The starting design is a nanobody modelled against a DUF4442 domain-containing protein from Actinomycetes, where it sits across several strands and their adjoining loops.

Target: MAATVPMAATLSIEFLETTAEHAVARLPDRPAYHNHVGGPHAGAMFTLAETASGAVVLAAFADRLSQAVPLAVRAEIGYRKLAMGPVTATARLGRPAADVIAELDRGERPEFPVTVAIRREDGAVTGEMSIVWTLRPNG

Starting nanobody: EVQLQASGGGLVQAGGSLRLSCAASRSLKNMEEVGWYRQAPGKQRELVASIFSDSFKIYPDSVKGRFAISRDNAENTVYLQMNSLKPEDTAVYYCNTIDVSFNDFWGQGTQVTVSS

Modelled complex:
């Protein structure tokens, strides 16, 4: 996963768990990613959340990747409680994968949301993302 | 708004087992994630286990293989089975949930003490 996404490798994002319905990824605490108060930069948090969302998309649609390209369409992120130290993103597929696959198999270009929660080590929610992906058919 | 009540703590010898319960005042079917955290004296609160609405589960390495989280939606309760307890597991254990709007709710803690 990290080897195929250079930005994730650059930020040393750790992929802790990936299934067809959920993905969990962690942004380590490194001074190079800090904002002006010593927490993770908002852009690094965005990258973490987007990366976690991409992991679940790749896992959920693995059997269609030769036929379609997953692409992010739009995203919204909210920053909540102050993030300090390492943070963990948990992404969840927002539609049943089978419904999305059925649309793709009918020749459509489906869209589907992924939701992501970002937590610091003590469990506080520091951010949330809603991101829409599509599967663009090849050809 | 949800209220959470954790119970089942107590004193146990190393190697023993305990089962914690977290009862919710509202249906847990609408919660994205329900989990257990712990805080030992002088330490930061840390994740122990969490379970998602589709039964996906997360455990840190320190408890993996020893602790098991489960949920009973009919009883509106989440459980933490703790086996092979160590003195390092001594802490106040808290349950937590996140609703669909990402609001988090925390219960009162229950003390677990593991003697050597």

All structures and effects on binding here come from computation, with no experiment behind them. Numbering is sequential along each chain, not an antibody scheme.

Binder Glu32 and Glu33 in CDR1 form salt bridges with target Arg92 and Arg119. CDR2 covers the target around His22, CDR3 reaches from Arg80 to Val125, and the framework rests on the target's Asp122–Gly123 loop. Below, edited residues are the binder's and their partners are the target's. The reference is the best design so far, initially this one.

F52S/F102L replaces two aromatics: Phe52 in CDR2, which lies against His22 and Thr90, and Phe102 in CDR3, which covers Thr115, Val116, Ala117 and Glu128 while its backbone hydrogen-bonds to Arg80. The pair is predicted to make binding much weaker. No reliable pose emerges, perhaps because serine leaves the His22 patch uncovered.

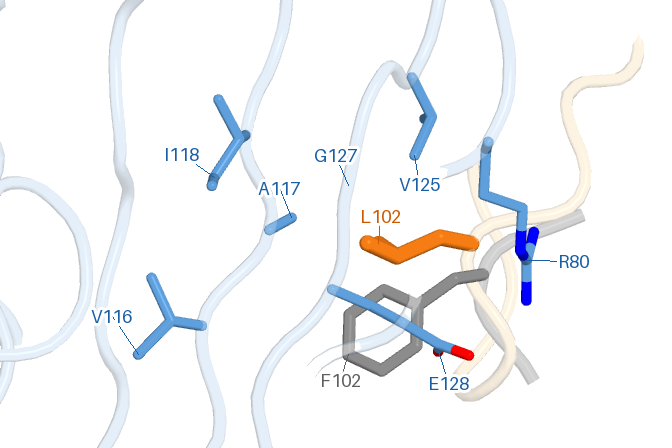
F102L overlaid on the reference pose near Arg80, Ala117 and Glu128, with the old side chain gray, the new one orange and target residues blue. These views use one predicted model apiece and draw its polar contacts as dashes; a bond that most other predictions lack is treated as absent in the text.

E33N/F52L neutralizes the partner of Arg119 and swaps the ring on His22 for a branched chain. If tested, this mutant is expected to come out far behind the reference. Its placement is uncertain; asparagine cannot form the salt bridge, and leucine lacks a flat face for histidine.

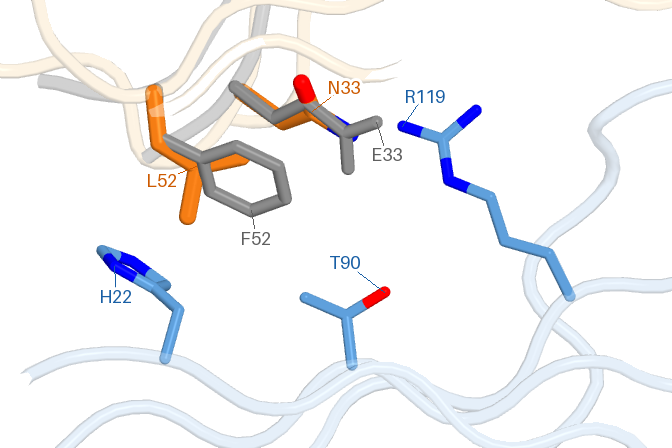
E33N/F52L overlaid beside His22, Thr90 and Arg119.

I58P/F102E changes CDR2's contact with Val24 and the ring over Ala117. Compared with the reference, it produces much looser predicted binding. The model cannot place it convincingly. Proline may distort the backbone, while glutamate would bring negative charge near Glu128.

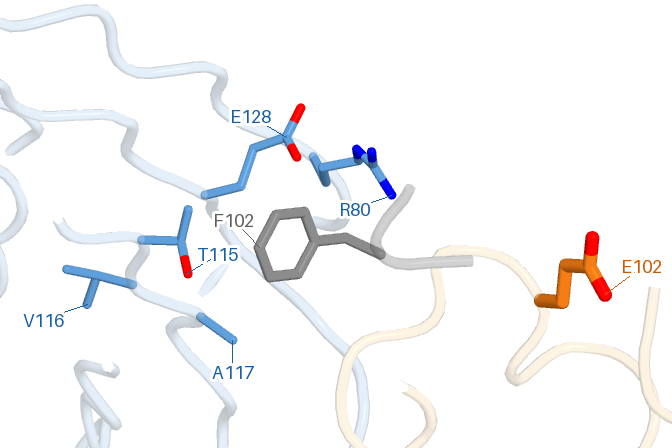
F102E overlaid near Arg80, Ala117 and Glu128.

F52T/F56R replaces both CDR2 rings flanking His22, including Phe56, which also touches Glu17 and Thr19. Computed binding becomes much weaker. Arginine might have paired with Glu17, but no dependable pose appears, and losing Phe52 could be explanation enough.

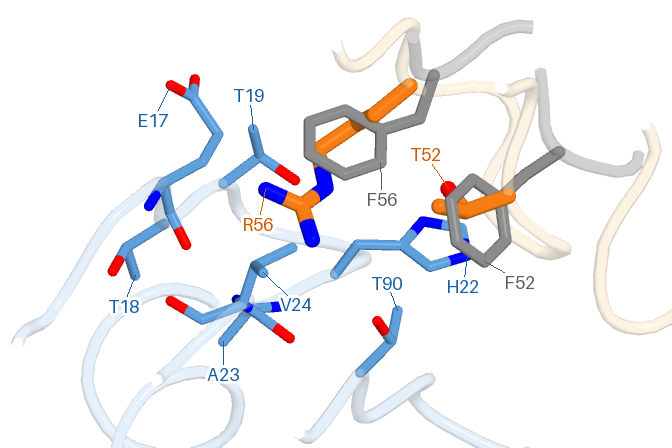
F52T/F56R overlaid around Glu17, Thr19, His22 and Thr90.

E33G/F56V removes the side chain bridging to Arg119 and shrinks the residue over Glu17, Thr19 and His22. The prediction puts it well behind the reference. The complex is poorly defined, plausibly because the salt bridge is gone, though valine may contribute.

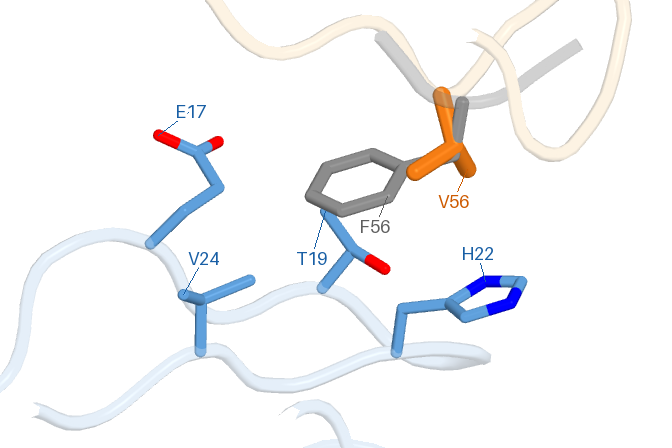
F56V overlaid near Glu17, Thr19 and His22.

D54P/S101D alters CDR2's Asp54, which hydrogen-bonds to His22 despite nearby Glu21, and CDR3's Ser101, whose backbone bonds to Arg80. It produces far looser modelled binding, with no settled orientation. Relieving repulsion from Glu21 may not repay the lost hydrogen bond and a constrained loop.

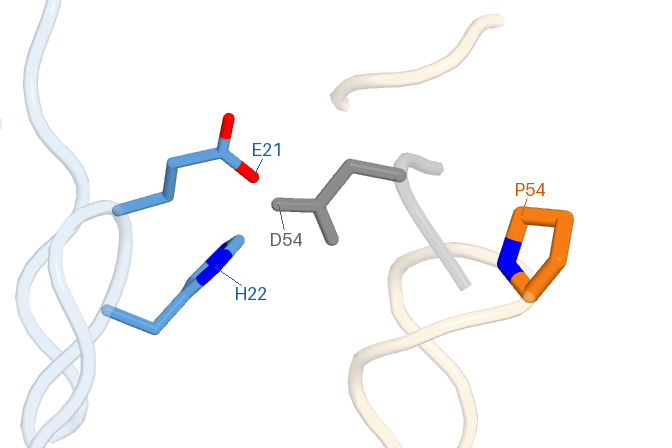
D54P overlaid beside Glu21 and His22.

I98T/F102Y shortens CDR3's Ile98, which rests on Arg119 and Val125, and adds a hydroxyl to the ring over Ala117. Predicted binding is weaker, though by less than in the preceding mutants. The pose is doubtful; both edits add polarity where nonpolar packing seems useful.

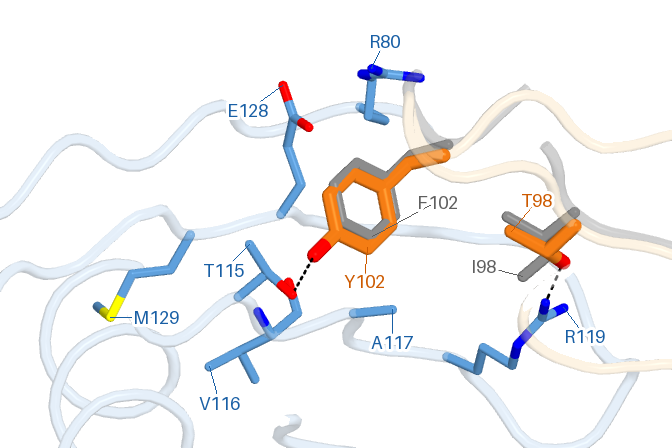
I98T/F102Y with Arg80, Ala117, Arg119 and Glu128.

F52Y/I98K adds a hydroxyl to the ring on His22 and Thr90 and puts a charge at the Arg119 contact. It should come out far behind the reference, according to the prediction. No credible arrangement is found. Lysine would probably repel Arg119, so tyrosine is not necessarily at fault.

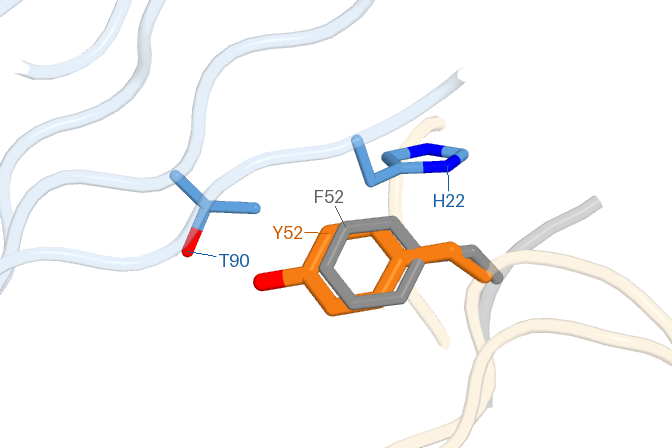
F52Y overlaid against His22 and Thr90.

F56S/F102I replaces the ring over Glu17, Thr19 and His22 and the ring over Thr115 to Ala117. It produces much tighter predicted binding, and this mutant becomes the reference. Ser56 hydrogen-bonds to His22. Ile102 keeps the backbone bond to Arg80 and nestles against Ala117, Val125 and Glu128, while binder Ile58 gains contact with Glu17. A small hydroxyl may suit the polar patch, and isoleucine may fit the strand surface better, but their contributions cannot be separated.

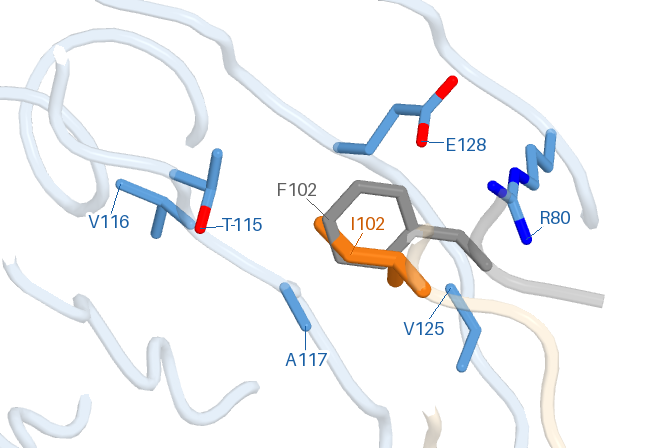
F102I among Arg80, Ala117, Val125 and Glu128.

F52L/D54G, built on this new reference, changes Phe52, now against His22 and Val24, and Asp54, now hydrogen-bonded to Thr19 and His22. It is predicted to make binding much weaker. The pose is unreliable, as one might expect after stripping both ring packing and hydrogen bonds from His22.

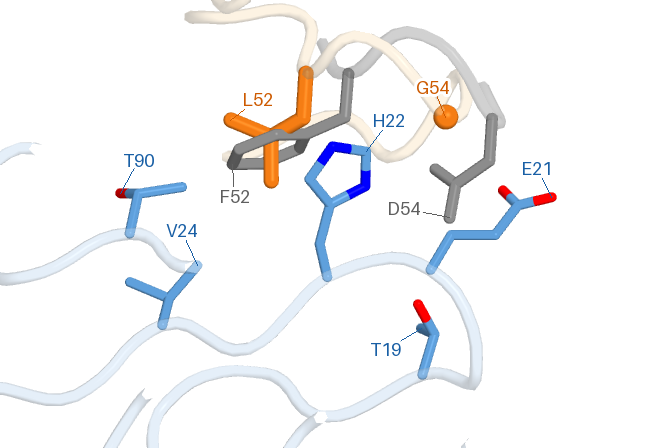
F52L/D54G with Thr19, Glu21, His22 and Val24.

S56D/D104N adds a charge at the serine bonded to His22 and removes one from CDR3's Asp104, which leans on Val125. Modelling places it far behind the reference, with no clear docking position. Asp56 would approach Glu17, making repulsion a plausible cause.

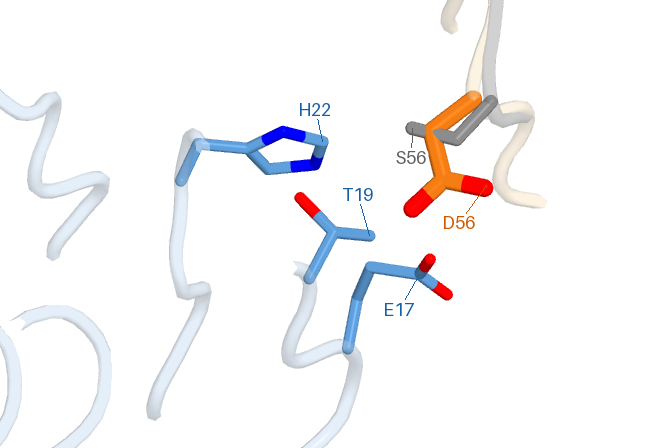
S56D overlaid near Glu17, Thr19 and His22.

F52S/I102V removes the ring on His22 and Val24 and trims the residue on Ala117, Val125 and Glu128. It produces much looser computed binding and an uncertain complex. Since F52S also accompanied an earlier large loss, this says little about valine itself.

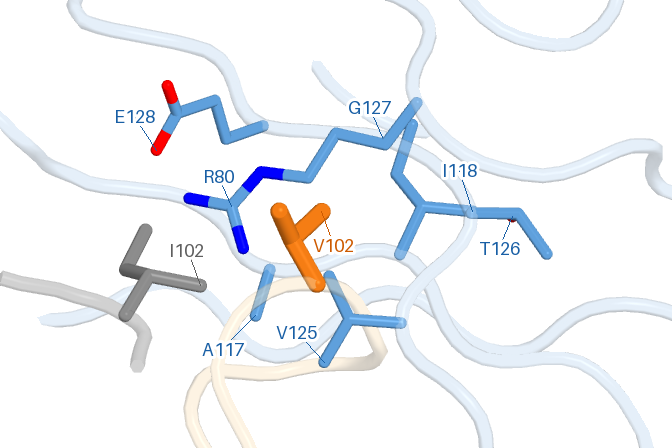
I102V overlaid near Arg80, Ala117, Val125 and Glu128.

S101V/D104Y enlarges Ser101, now only grazing Arg80 and Glu128, and Asp104, on Val125. Predicted binding becomes much weaker, without a trustworthy pose. Those modest contacts do not explain the loss, although crowding or a reshaped CDR3 might.

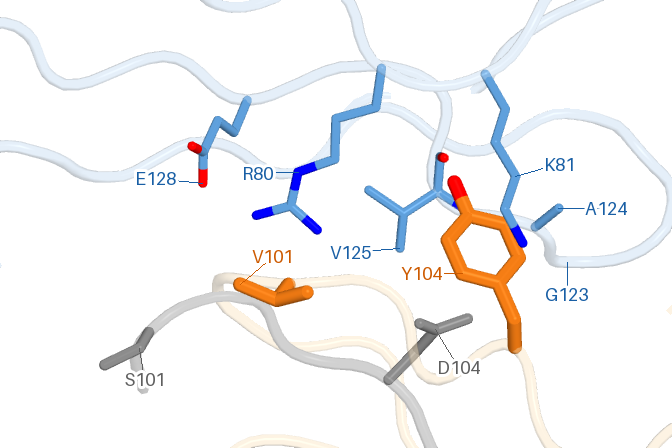
S101V/D104Y overlaid near Arg80, Lys81, Val125 and Glu128.

F52A/S56N changes the ring and the hydroxyl that both meet His22. It is expected to finish far behind the reference. Its position is unresolved. Asparagine can still hydrogen-bond, but alanine probably leaves a gap over His22 and Val24.

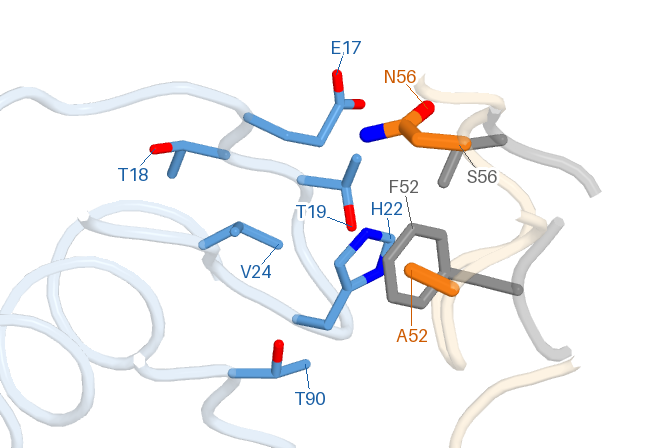
F52A/S56N overlaid around Thr19, His22 and Val24.

I58L/I98L shifts the branch point in Ile58, on Glu17 and Val24, and Ile98, which in this reference rests on Arg119. It produces tighter predicted binding and becomes the reference, retaining F56S/F102I. Leu58 now reaches Leu16 in place of its old partners, and Leu98 stays on Arg119. The leucine-to-leucine contact is a plausible source of the gain, though neither edit is tested alone.

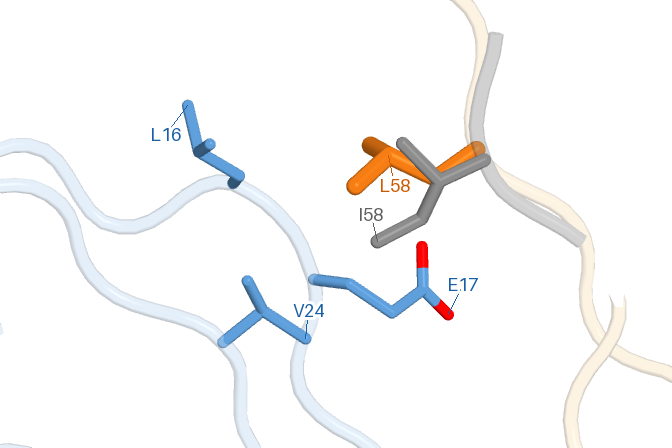
I58L with Leu16, Glu17 and Val24.

D54R/V100N reverses the charge of Asp54, which touches Glu21 and bonds to Thr19 and His22, and makes CDR3's Val100 polar where it lies along Arg92 and hydrogen-bonds to it through the backbone. Computed binding is much weaker, with no convincing pose. Any attraction to Glu21 may be outweighed by losing the aspartate's bonds or the nonpolar cover on Arg92.

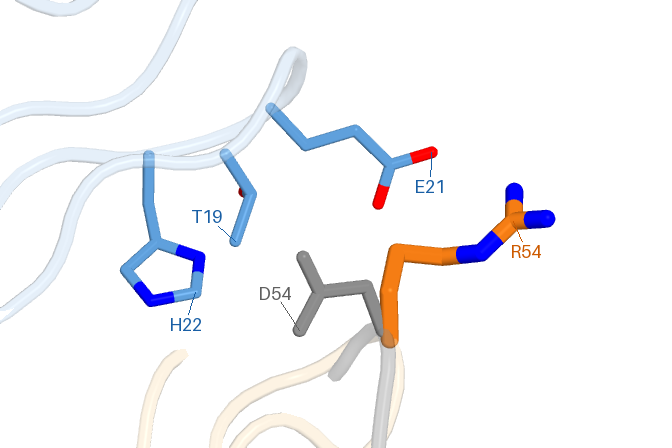
D54R overlaid beside Thr19, Glu21 and His22.

K57T/V100F changes CDR2's Lys57, which just brushes Glu17, and enlarges the valine on Arg92. It is predicted to come out about level, so the reference stands. Thr57 remains peripheral, and Phe100 lies against Arg92 without the backbone hydrogen bond. Ring packing may offset that loss.

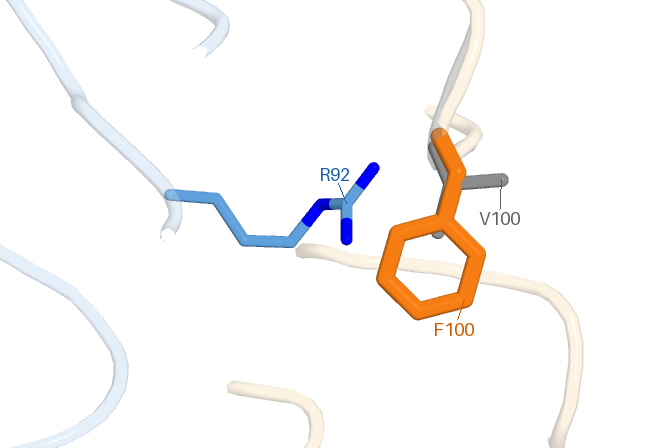
V100F against Arg92.

The best design overall carries F56S/I58L/I98L/F102I, with a confidently modelled interface and predicted binding far stronger than at the start.

Final nanobody: EVQLQASGGGLVQAGGSLRLSCAASRSLKNMEEVGWYRQAPGKQRELVASIFSDSSKLYPDSVKGRFAISRDNAENTVYLQMNSLKPEDTAVYYCNTLDVSINDFWGQGTQVTVSS

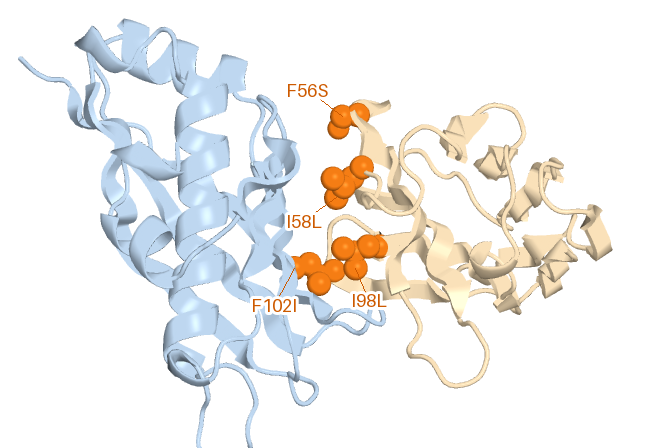
The final complex, target pale blue and binder pale orange, with side chains that differ from the start as orange spheres.

For this target, the predictions favor surrounding His22 with the binder's Phe52 ring and hydrogen bonds from Asp54 and a small Ser56. They favor aliphatic side chains of particular shapes: binder Leu58 on target Leu16, Leu98 on Arg119, and Ile102 on Ala117 and Glu128, with its backbone bonded to Arg80. Binder Glu32 and Glu33 pair with target Arg92 and Arg119, and valine or phenylalanine at binder position 100 covers Arg92. Binder Asn96 also bonds to Arg119, while framework Tyr37, Arg45 and Trp106 hold the target's Asp122–Gly123 loop, although these four and Glu32 were never varied.

The predictions disfavor replacing binder Phe52, Asp54 or Glu33, putting proline in CDR2, or adding charge at binder positions 56, 98 or 102. Mutants changing Ser101 or Asp104 also fare poorly. Because every mutant carries two edits, each preference is an inference, best supported for Phe52, whose every replacement accompanies a large predicted loss.